The target was a DUF1330 domain-containing protein, and the site on it was a patch of helices and neighbouring loops. The binder was an antibody Fv, a pair of heavy and light variable domains.

Target sequence: MSNIDPTRAQFDAFKALPRDTPIHMLNLIRLKPLAEYPADHPNHGKGMSGLDAYREYGRTSGPIFEGLGGRQVWAGSPEVVLTGPSDERWDLAFIAEYPNAGAFLAMVTNPDYREHVKHRQAAVEDSRLIRFSPFAPGKGFGE

Starting design: VH: QITLKESGPTLVKPTQTLTLTCTFSGFSLDTDSAAISWIRQPPGKALEWLASIALKDFKSYNPSLKSRLTVTKDTSKNQVVLTMTNMDPVDTATYYCARDDDLKLDYWGQGTLVTVSS VL: DIQMTQSPSSLSTSVGDRVTITCRASQDISFFLAWYQQKPGKAPKLLIYDADKLQSGVASRFSGSGSGTDFTFTISSLQPEDVATYFCQQSWIRPWTFGQGTKLEIK

A model of the two together, with the target as the first chain:
């Protein structure tokens, strides 16, 4: 099962949560070996790796994300899934902060972003995108 | 008690600049996820979205009118200001401000008719 | 820009009748569609958002359905106060665009 874009039900659940507080969006990404662009995309047939395509997504979507007050607060390269299904693998992980849920919605309705997201769609084999309410710095488990 | 109200001139001559103010209450552009959108409606015609302004002074404009539009906010007064340059008789319309919350225009001002004529 | 085309442009029917208005988008907009009611000289009022969700304080006789490119707005039993013009609006991609409207009258 490939999880690239949210379902209607997941999007509804997202919109039902508080709209006026900062959110952290945890991303877990598994990349395709070769990116799969639609036949009518300029990058179709260029032999780009999934990582190449994901970096292009980052490069093109970054200014929109930053212009909405977004910032990447953490990033890492997963090395091993120490606990989980035996065949589970991830290639990239990061946490993106938005000032609120409205900023996230403003990004995804931007026509330039709608074009840039094609790079992510071409790059990603499977993903998790999880909304968090961040704890204050130095707090343990919500202390 | 979310409310919005448009104010400004009702008659403008061709080539002049229109300045409209939206005064709102019951929410904040500094702390809430909402935006203020400007929409116009020529008499008997469809609504046309003009511009929006949101948190962190993020702005977006209708590309067909972008060169003529400026939207700003004054958070100390709970006001958003729309400026539209080089007015023409075809710009005669009722101008609305509305709250854009989660991709829906859920609260609207009463609108102000702006007539552009010599 | 995404073009929104409504049908019919006008409609005359009787109190108690079921009313159906359609809206077609020029491209797939998923479920990002709203319906508004506008009475003469008044601002639009939001009735339905996200294609099928009823706005708070709106009567349950109003409903919406559809996804992709084809959407339907329904009044289950027309009331005298429902005489108005009805508009769809897409919120998939900026600029936001509206249908041309459907004028609803009572016979």
């Amino acid at each position: 099962m490939s999880n690239i874009d949210p379902t209607r039900a997941q999007f509804d659940a997202f919109k039902a949560l508080p709209r006026d507080t900062p959110i952290h969006m945890l991303n877990l990404i598994r990349l395709k070996p070769l990116a799969e662009y639609p036949a009518d995309h300029p990058n179709h047939g260029k032999g780009m790796s999934g990582l190449d395509a994901y970096r292009e997504y980052g490069r093109t979507s970054g200014p929109i994300f930053e212009g909405l007050g977004g910032r990447q607060v953490w990033a890492g390269s997963p090395e091993v899934v120490l606990t989980g299904p035996s065949d589970e693998r991830w290639d990239l992980a990061f946490i993106a902060e938005y000032p609120n849920a409205g900023a996230f919605l403003a990004m995804v309705t931007n026509p330039d972003y709608r074009e840039h997201v094609k790079h992510r769609q071409a790059a990603v084999e499977d993903s998790r995108l999880i909304r968090f309410s961040p704890f204050a710095p130095g707090k343990g488990f919500g202390e | 008690q979310i409310t919005l109200k448009e104010s400004g001139p009702t008659l403008v001559k061709p080539t002049q600049t229109l300045t409209l103010t939206c005064t709102f209450s019951g929410f904040s552009l500094d702390t809430d996820s909402a935006a203020i959108s400007w929409i116009r409606q020529p008499p008997g015609k469809a609504l046309e979205w003009l511009a929006s302004i949101a948190l962190k002074d993020f702005k977006s404009y209708n590309p067909s009118l972008k060169s003529r539009l400026t939207v700003t906010k004054d958070t100390s007064k709970n006001q958003v200001v729309l400026t539209m340059t080089n007015m023409d008789p075809v710009d005669t319309a009722t101008y609305y401000c509305a709250r854009d919350d989660d991709l829906k225009l859920d609260y609207w001002g009463q609108g102000t008719l702006v007539t552009v004529s010599s | 820009d995404i073009q929104m085309t409504q049908s019919p442009s006008s409609l005359s029917t009787s109190v108690g009748d079921r009313v159906t208005i359609t809206c077609r988008a020029s491209q797939d907009i998923s479920f990002f569609l709203a319906w508004y009611q506008q009475k003469p000289g008044k601002a639009p009022k939001l009735l339905i958002y996200d294609a099928d969700k009823l706005q708070s304080g709106v009567a349950s006789r109003f409903s919406g359905s559809g996804s992709g490119t084809d959407f339907t707005f329904t009044i289950s039993s027309l009331q005298p106060e429902d005489v108005a013009t009805y508009f769809c609006q897409q919120s998939w991609i900026r600029p936001w665009t509206f249908g041309q409207g459907t004028k609803l009258e009572i016979k």

On the target, helices contributed R8, F11, D12, K15, G67, L68, G102, L105, A106, V108, T109, P111 and R114 to the site, and loops added R19, D20, P99, N100 and N110. Binder residues carry H: for the heavy chain or L: for the light chain, while target residues have no prefix. Numbering is sequential along each chain and follows no antibody scheme.

Nothing here was measured; all structures and binding outcomes were computational predictions. Each variant was made from the working design, meaning the best so far, and compared with it. The starting design could not be placed reliably on the target, so its contacts were unknown.

The first variant carried L:S91R, replacing a small serine in CDR-L3, the third light-chain binding loop, with a long, positive arginine. Following this edit, the target was predicted to be bound worse than by the working design. The variant had no dependable pose to explain why, and it was dropped.

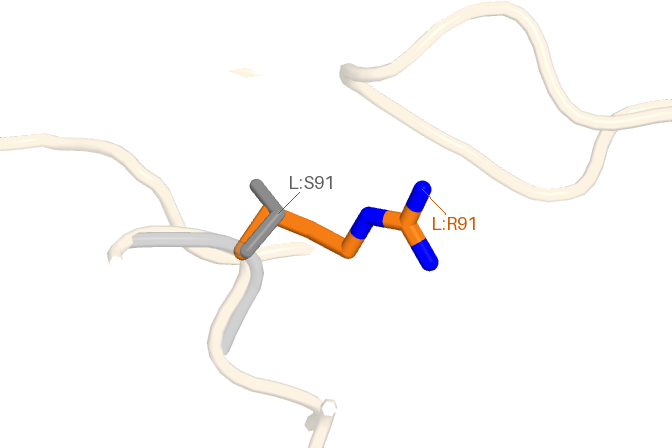
The edit L:S91R, with the old side chain in gray and the new one in orange; target residues, blue in close-ups, were too distant to be drawn here. Dashes in these pictures mark polar contacts in a single prediction; the description keeps to bonds found in a majority of the models.

In the same loop, L:R94Y exchanged an arginine with no known partners for an aromatic tyrosine. With this edit made, the binder was expected to bind worse. Its placement remained uncertain, so the loss of charge could not be separated from the change in shape. The arginine stayed.

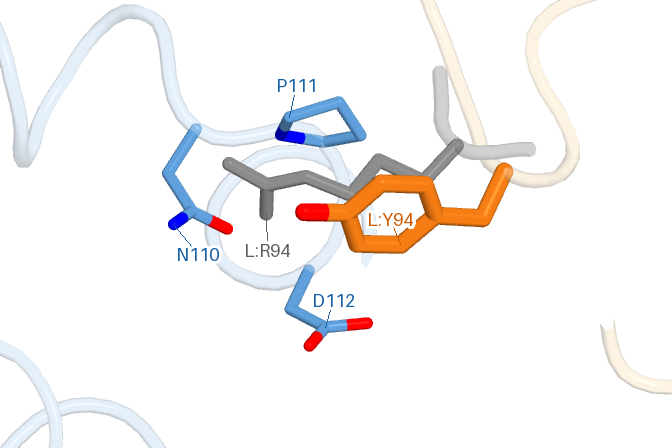
The edit L:R94Y, with target N110, P111 and D112.

In CDR-H1, H:S33H put an imidazole ring in place of a serine hydroxyl whose contacts were also unknown. Predicted affinity decreased relative to the working design. The ring may have needed more room than was available, but no reliable pose supported that inference. The edit was not kept.

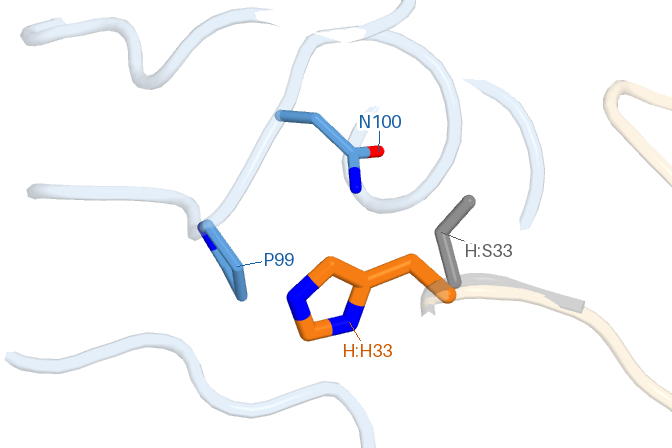
The edit H:S33H, with target P99 and N100.

In CDR-H3, H:D102G removed an acidic side chain that had no assigned contacts. When assessed, this variant underperformed the working design in predicted binding and was set aside. Glycine can make a loop more flexible and costlier to order, although without a trustworthy pose this was only a possibility.

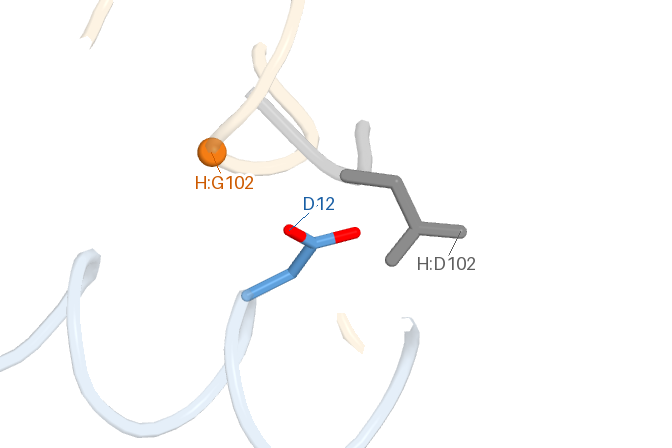
The edit H:D102G, with target D12.

Back in CDR-L3, L:I93T replaced an isoleucine, its partners likewise unknown, with threonine. Following this edit, the target was predicted to be bound far better than by the working design. The complex now had a well-defined pose, in which L:T93 formed a hydrogen bond to the backbone of target T109. Threonine keeps isoleucine's branching near the main chain but is smaller and carries a hydroxyl, which probably suited this polar stretch of backbone. This variant became the working design.

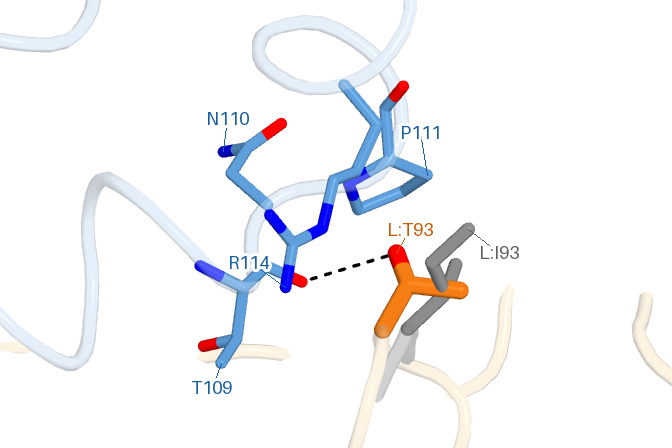
The edit L:I93T, with target T109, N110, P111 and R114.

The next variant combined H:S33G, H:L55M and H:D102N. H:S33 had rested against target R19, hydrogen-bonding to both its backbone and its side chain. H:L55 in CDR-H2 had grazed target N100, and H:D102 had lain against K15 and R19, forming a salt bridge with the latter. With these edits made, the binder was predicted to bind better.

H:G33 now made a main-chain hydrogen bond to the backbone of R19, and H:M55 lightly contacted P99 and N100. H:N102 gave up the salt bridge but stayed against K15 and R19, gaining hydrogen bonds with K15 that involved the backbone of each partner. Nearby, H:L103 came to rest on target F11. A closer fit of CDR-H3 may have outweighed the lost charge pair, but no single edit could be credited. All three were carried forward.

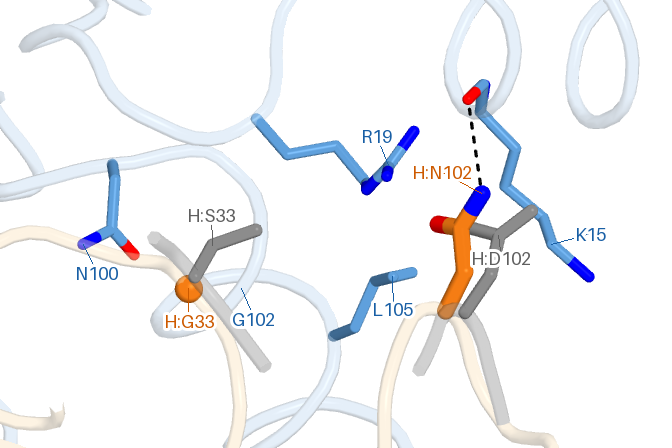
The edits H:D102N and H:S33G, with target K15, R19, N100, G102 and L105.

In CDR-H2, H:K56I replaced a lysine that leaned on target P99 with a branched hydrocarbon. Predicted affinity was roughly maintained relative to the working design. Isoleucine still met P99, suggesting that this contact depended on the carbon chain more than the charge. Elsewhere, the hydrogen bond from the H:N102 backbone to K15 and the contact of H:L103 with F11 were lost. The working design kept its lysine.

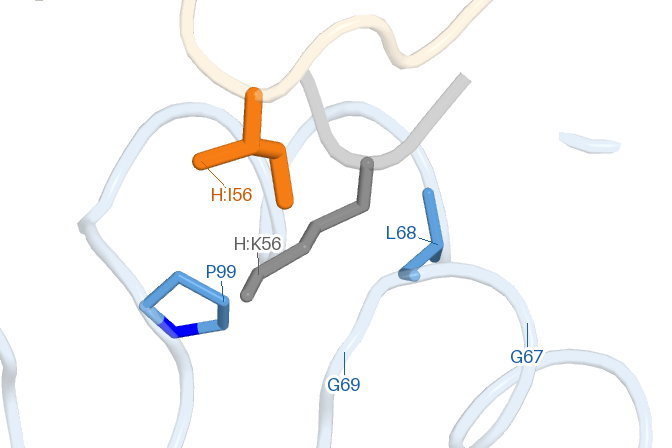
The edit H:K56I, with target G67, L68, G69 and P99.

In CDR-L2, L:K53Q neutralised a lysine that formed a salt bridge with target D12 while sitting near the positive R8. On assessment, the variant fell far below the working design in predicted binding and could no longer be placed with confidence. The attraction to D12 may have mattered more than any repulsion from R8, with glutamine apparently unable to supply a substitute interaction. The edit was rejected.

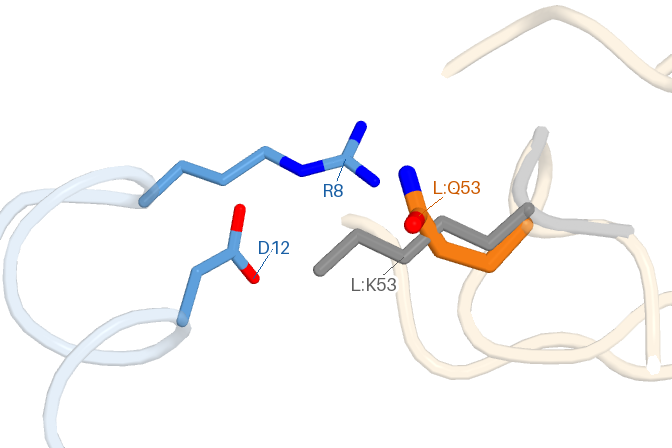
The edit L:K53Q, with target R8 and D12.

The edit H:K56E reversed the charge of the lysine lying against target P99. Following it, the target was predicted to be bound about as well as by the working design. Glutamate preserved the proline contact, though the H:N102 backbone again lost its hydrogen bond to K15. Positive, nonpolar and negative residues had now fared alike here, which suggested that charge mattered little. The working design was unchanged.

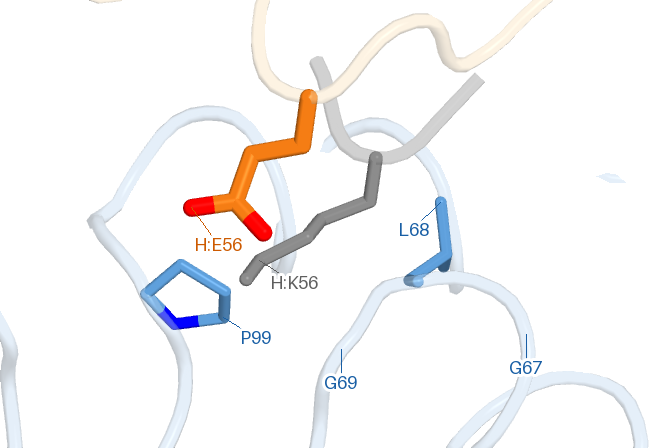
The edit H:K56E, with target G67, L68, G69 and P99.

Another variant joined L:D52S, L:W92F and L:T93V. L:D52 had formed a salt bridge with target R8, L:W92 had lain against R114 and hydrogen-bonded to it through its own backbone, and L:T93 had bonded to the T109 backbone. With these edits made, the binder was expected to bind far worse, and no reliable pose remained. Serine lacks the negative charge, phenylalanine offers a smaller ring surface, and valine has threonine's shape without its hydroxyl. Any of these losses could have contributed, and none of the edits was kept.

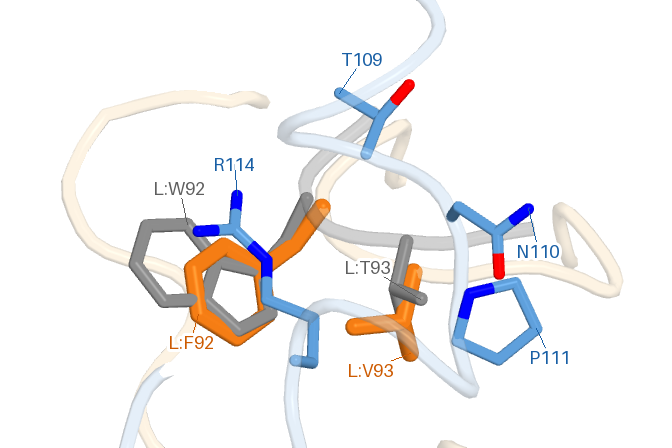
The edits L:W92F and L:T93V, with target T109, N110, P111 and R114.

With H:M55Q, a methionine that only brushed target P99 and N100 became a polar residue of similar length. Computed affinity stayed near that of the working design. Glutamine gained a hydrogen bond to N100, but such a bond may merely repay the cost of separating both groups from water. Methionine was retained.

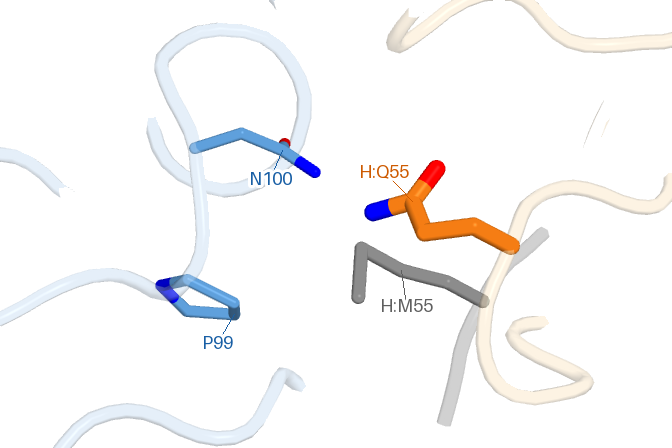
The edit H:M55Q, with target P99 and N100.

In CDR-L1, L:F31L replaced a phenylalanine that nestled against target R8 and F11. When assessed, this variant underperformed the working design by a large predicted margin, and its pose became uncertain. A flat aromatic ring can lie against both an arginine and another ring, and leucine probably could not reproduce that fit despite being hydrophobic. Phenylalanine stayed.

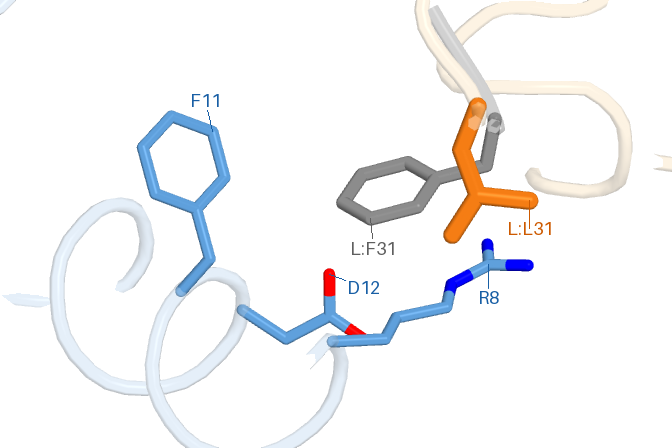
The edit L:F31L, with target R8, F11 and D12.

L:F31L was then combined with L:S91T and L:T93K. In the working design, L:F31 met target R8 and F11, L:S91 just reached T109, and L:T93 bonded to the T109 backbone. Following these edits, the target was predicted to be bound far worse, and no new contacts could be assigned. Since L:F31L alone had caused a large drop, this result said little about the other two edits. All were discarded.

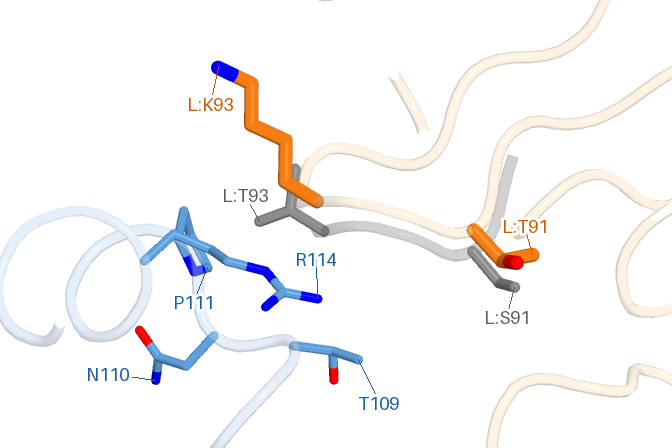
The edits L:T93K and L:S91T, with target T109, N110, P111 and R114.

The next variant carried H:M55N, L:W92D and L:W96Q. The methionine had skimmed target P99 and N100, while L:W92 had engaged R114 and L:W96 had pressed against T109. With these edits made, the binder was predicted to bind far worse and lacked a dependable pose. Removing two large rings plausibly cost CDR-L3 surface and shape that an aspartate could not repay, even with R114 as a possible partner. The individual effects were not isolated, and the working design stood.

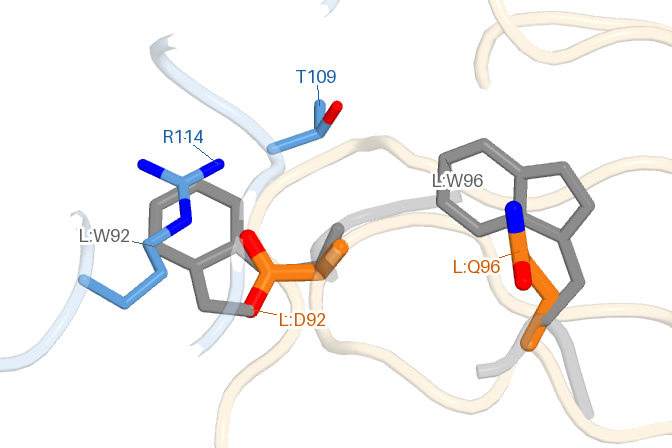
The edits L:W92D and L:W96Q, with target T109 and R114.

In CDR-L1, L:F32L replaced a phenylalanine that lay against target F11. Predicted affinity increased relative to the working design. Leucine made only glancing contact with F11 and R114, and H:R99 now sat near the similarly charged target R19, so the contacts did not explain the gain. Perhaps the smaller side chain eased crowding. This variant became the working design.

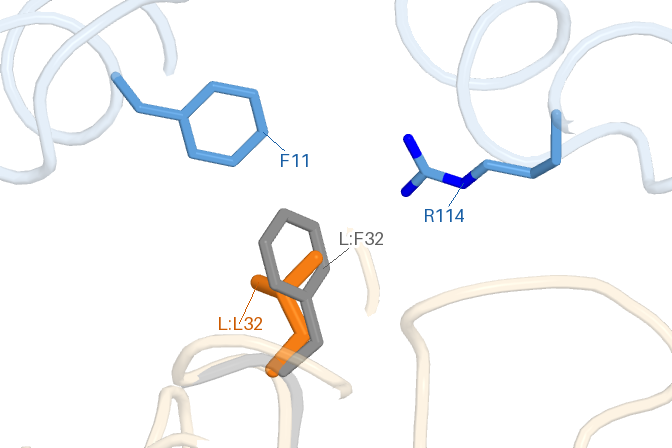
The edit L:F32L, with target F11 and R114.

Another variant combined H:I36V, L:K53H and L:R94K. H:I36 had no consistent target contact, and L:K53 paired with target D12 near R8. L:R94 lay against A106, hydrogen-bonded to its backbone, and bonded to both the backbone and side chain of T109. When assessed, the variant performed much like the working design in predicted binding.

H:V36 still had no consistent partner, L:H53 hydrogen-bonded to R8 and D12, and L:K94 kept only the main-chain bond with T109. Elsewhere, H:K56 reached target G69 and H:N102 bonded to R19, while H:G33 lost its bond with R19 and H:R99 was no longer close to it. Gains and losses may have cancelled. Histidine's hydrogen bonds may also have stood in for the lysine salt bridge, though why glutamine had not managed this was unclear. These edits were not adopted.

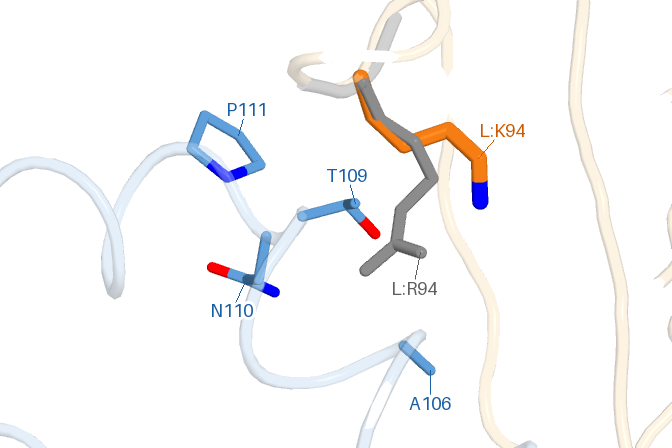
The edit L:R94K, with target A106, T109, N110 and P111.

The best design overall carried H:S33G, H:L55M, H:D102N, L:F32L and L:I93T. It was predicted to bind far better than the start, with a confidently modelled interface.

Final design: VH: QITLKESGPTLVKPTQTLTLTCTFSGFSLDTDGAAISWIRQPPGKALEWLASIAMKDFKSYNPSLKSRLTVTKDTSKNQVVLTMTNMDPVDTATYYCARDDNLKLDYWGQGTLVTVSS VL: DIQMTQSPSSLSTSVGDRVTITCRASQDISFLLAWYQQKPGKAPKLLIYDADKLQSGVASRFSGSGSGTDFTFTISSLQPEDVATYFCQQSWTRPWTFGQGTKLEIK

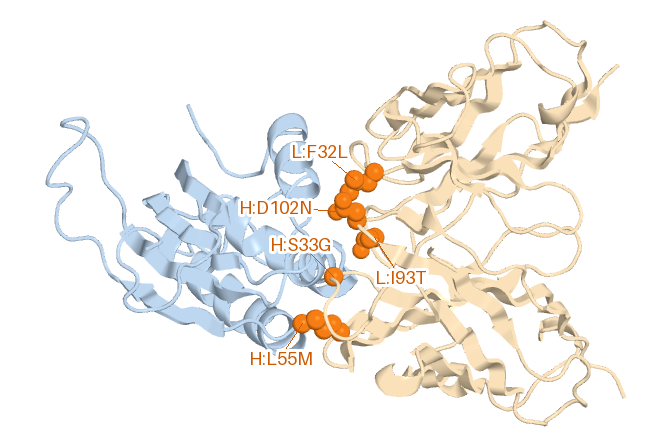
The whole final complex, with the target in pale blue, the binder in pale orange and side chains that differ from the start as orange spheres.

Against this target, the predictions favored a CDR-L3 that combined hydrogen bonding with broad rings: a small hydroxyl-bearing L:T93 at the backbone of target T109, L:R94 at A106 and T109, and L:W92 and L:W96 at R114 and T109, although the tryptophans were only changed alongside other edits. Around target R8, F11, D12 and K15, they favored an aromatic L:F31 beside a smaller L:L32, acidic L:D50 and L:D52 facing K15 and R8, and a partner for D12 such as L:K53.

On the heavy chain, the favored arrangement held target K15 and R19 through H:G33, an acidic H:D101 and a neutral, polar H:N102, with nonpolar H:L103 against F11, L105 and T109, and H:F58 against L68. H:M55 and H:K56, near target P99, tolerated the single edits tried. The predictions argued most strongly against leucine in place of L:F31, glutamine in place of L:K53, isoleucine in place of L:T93, and combined edits that stripped CDR-L3 of its tryptophans.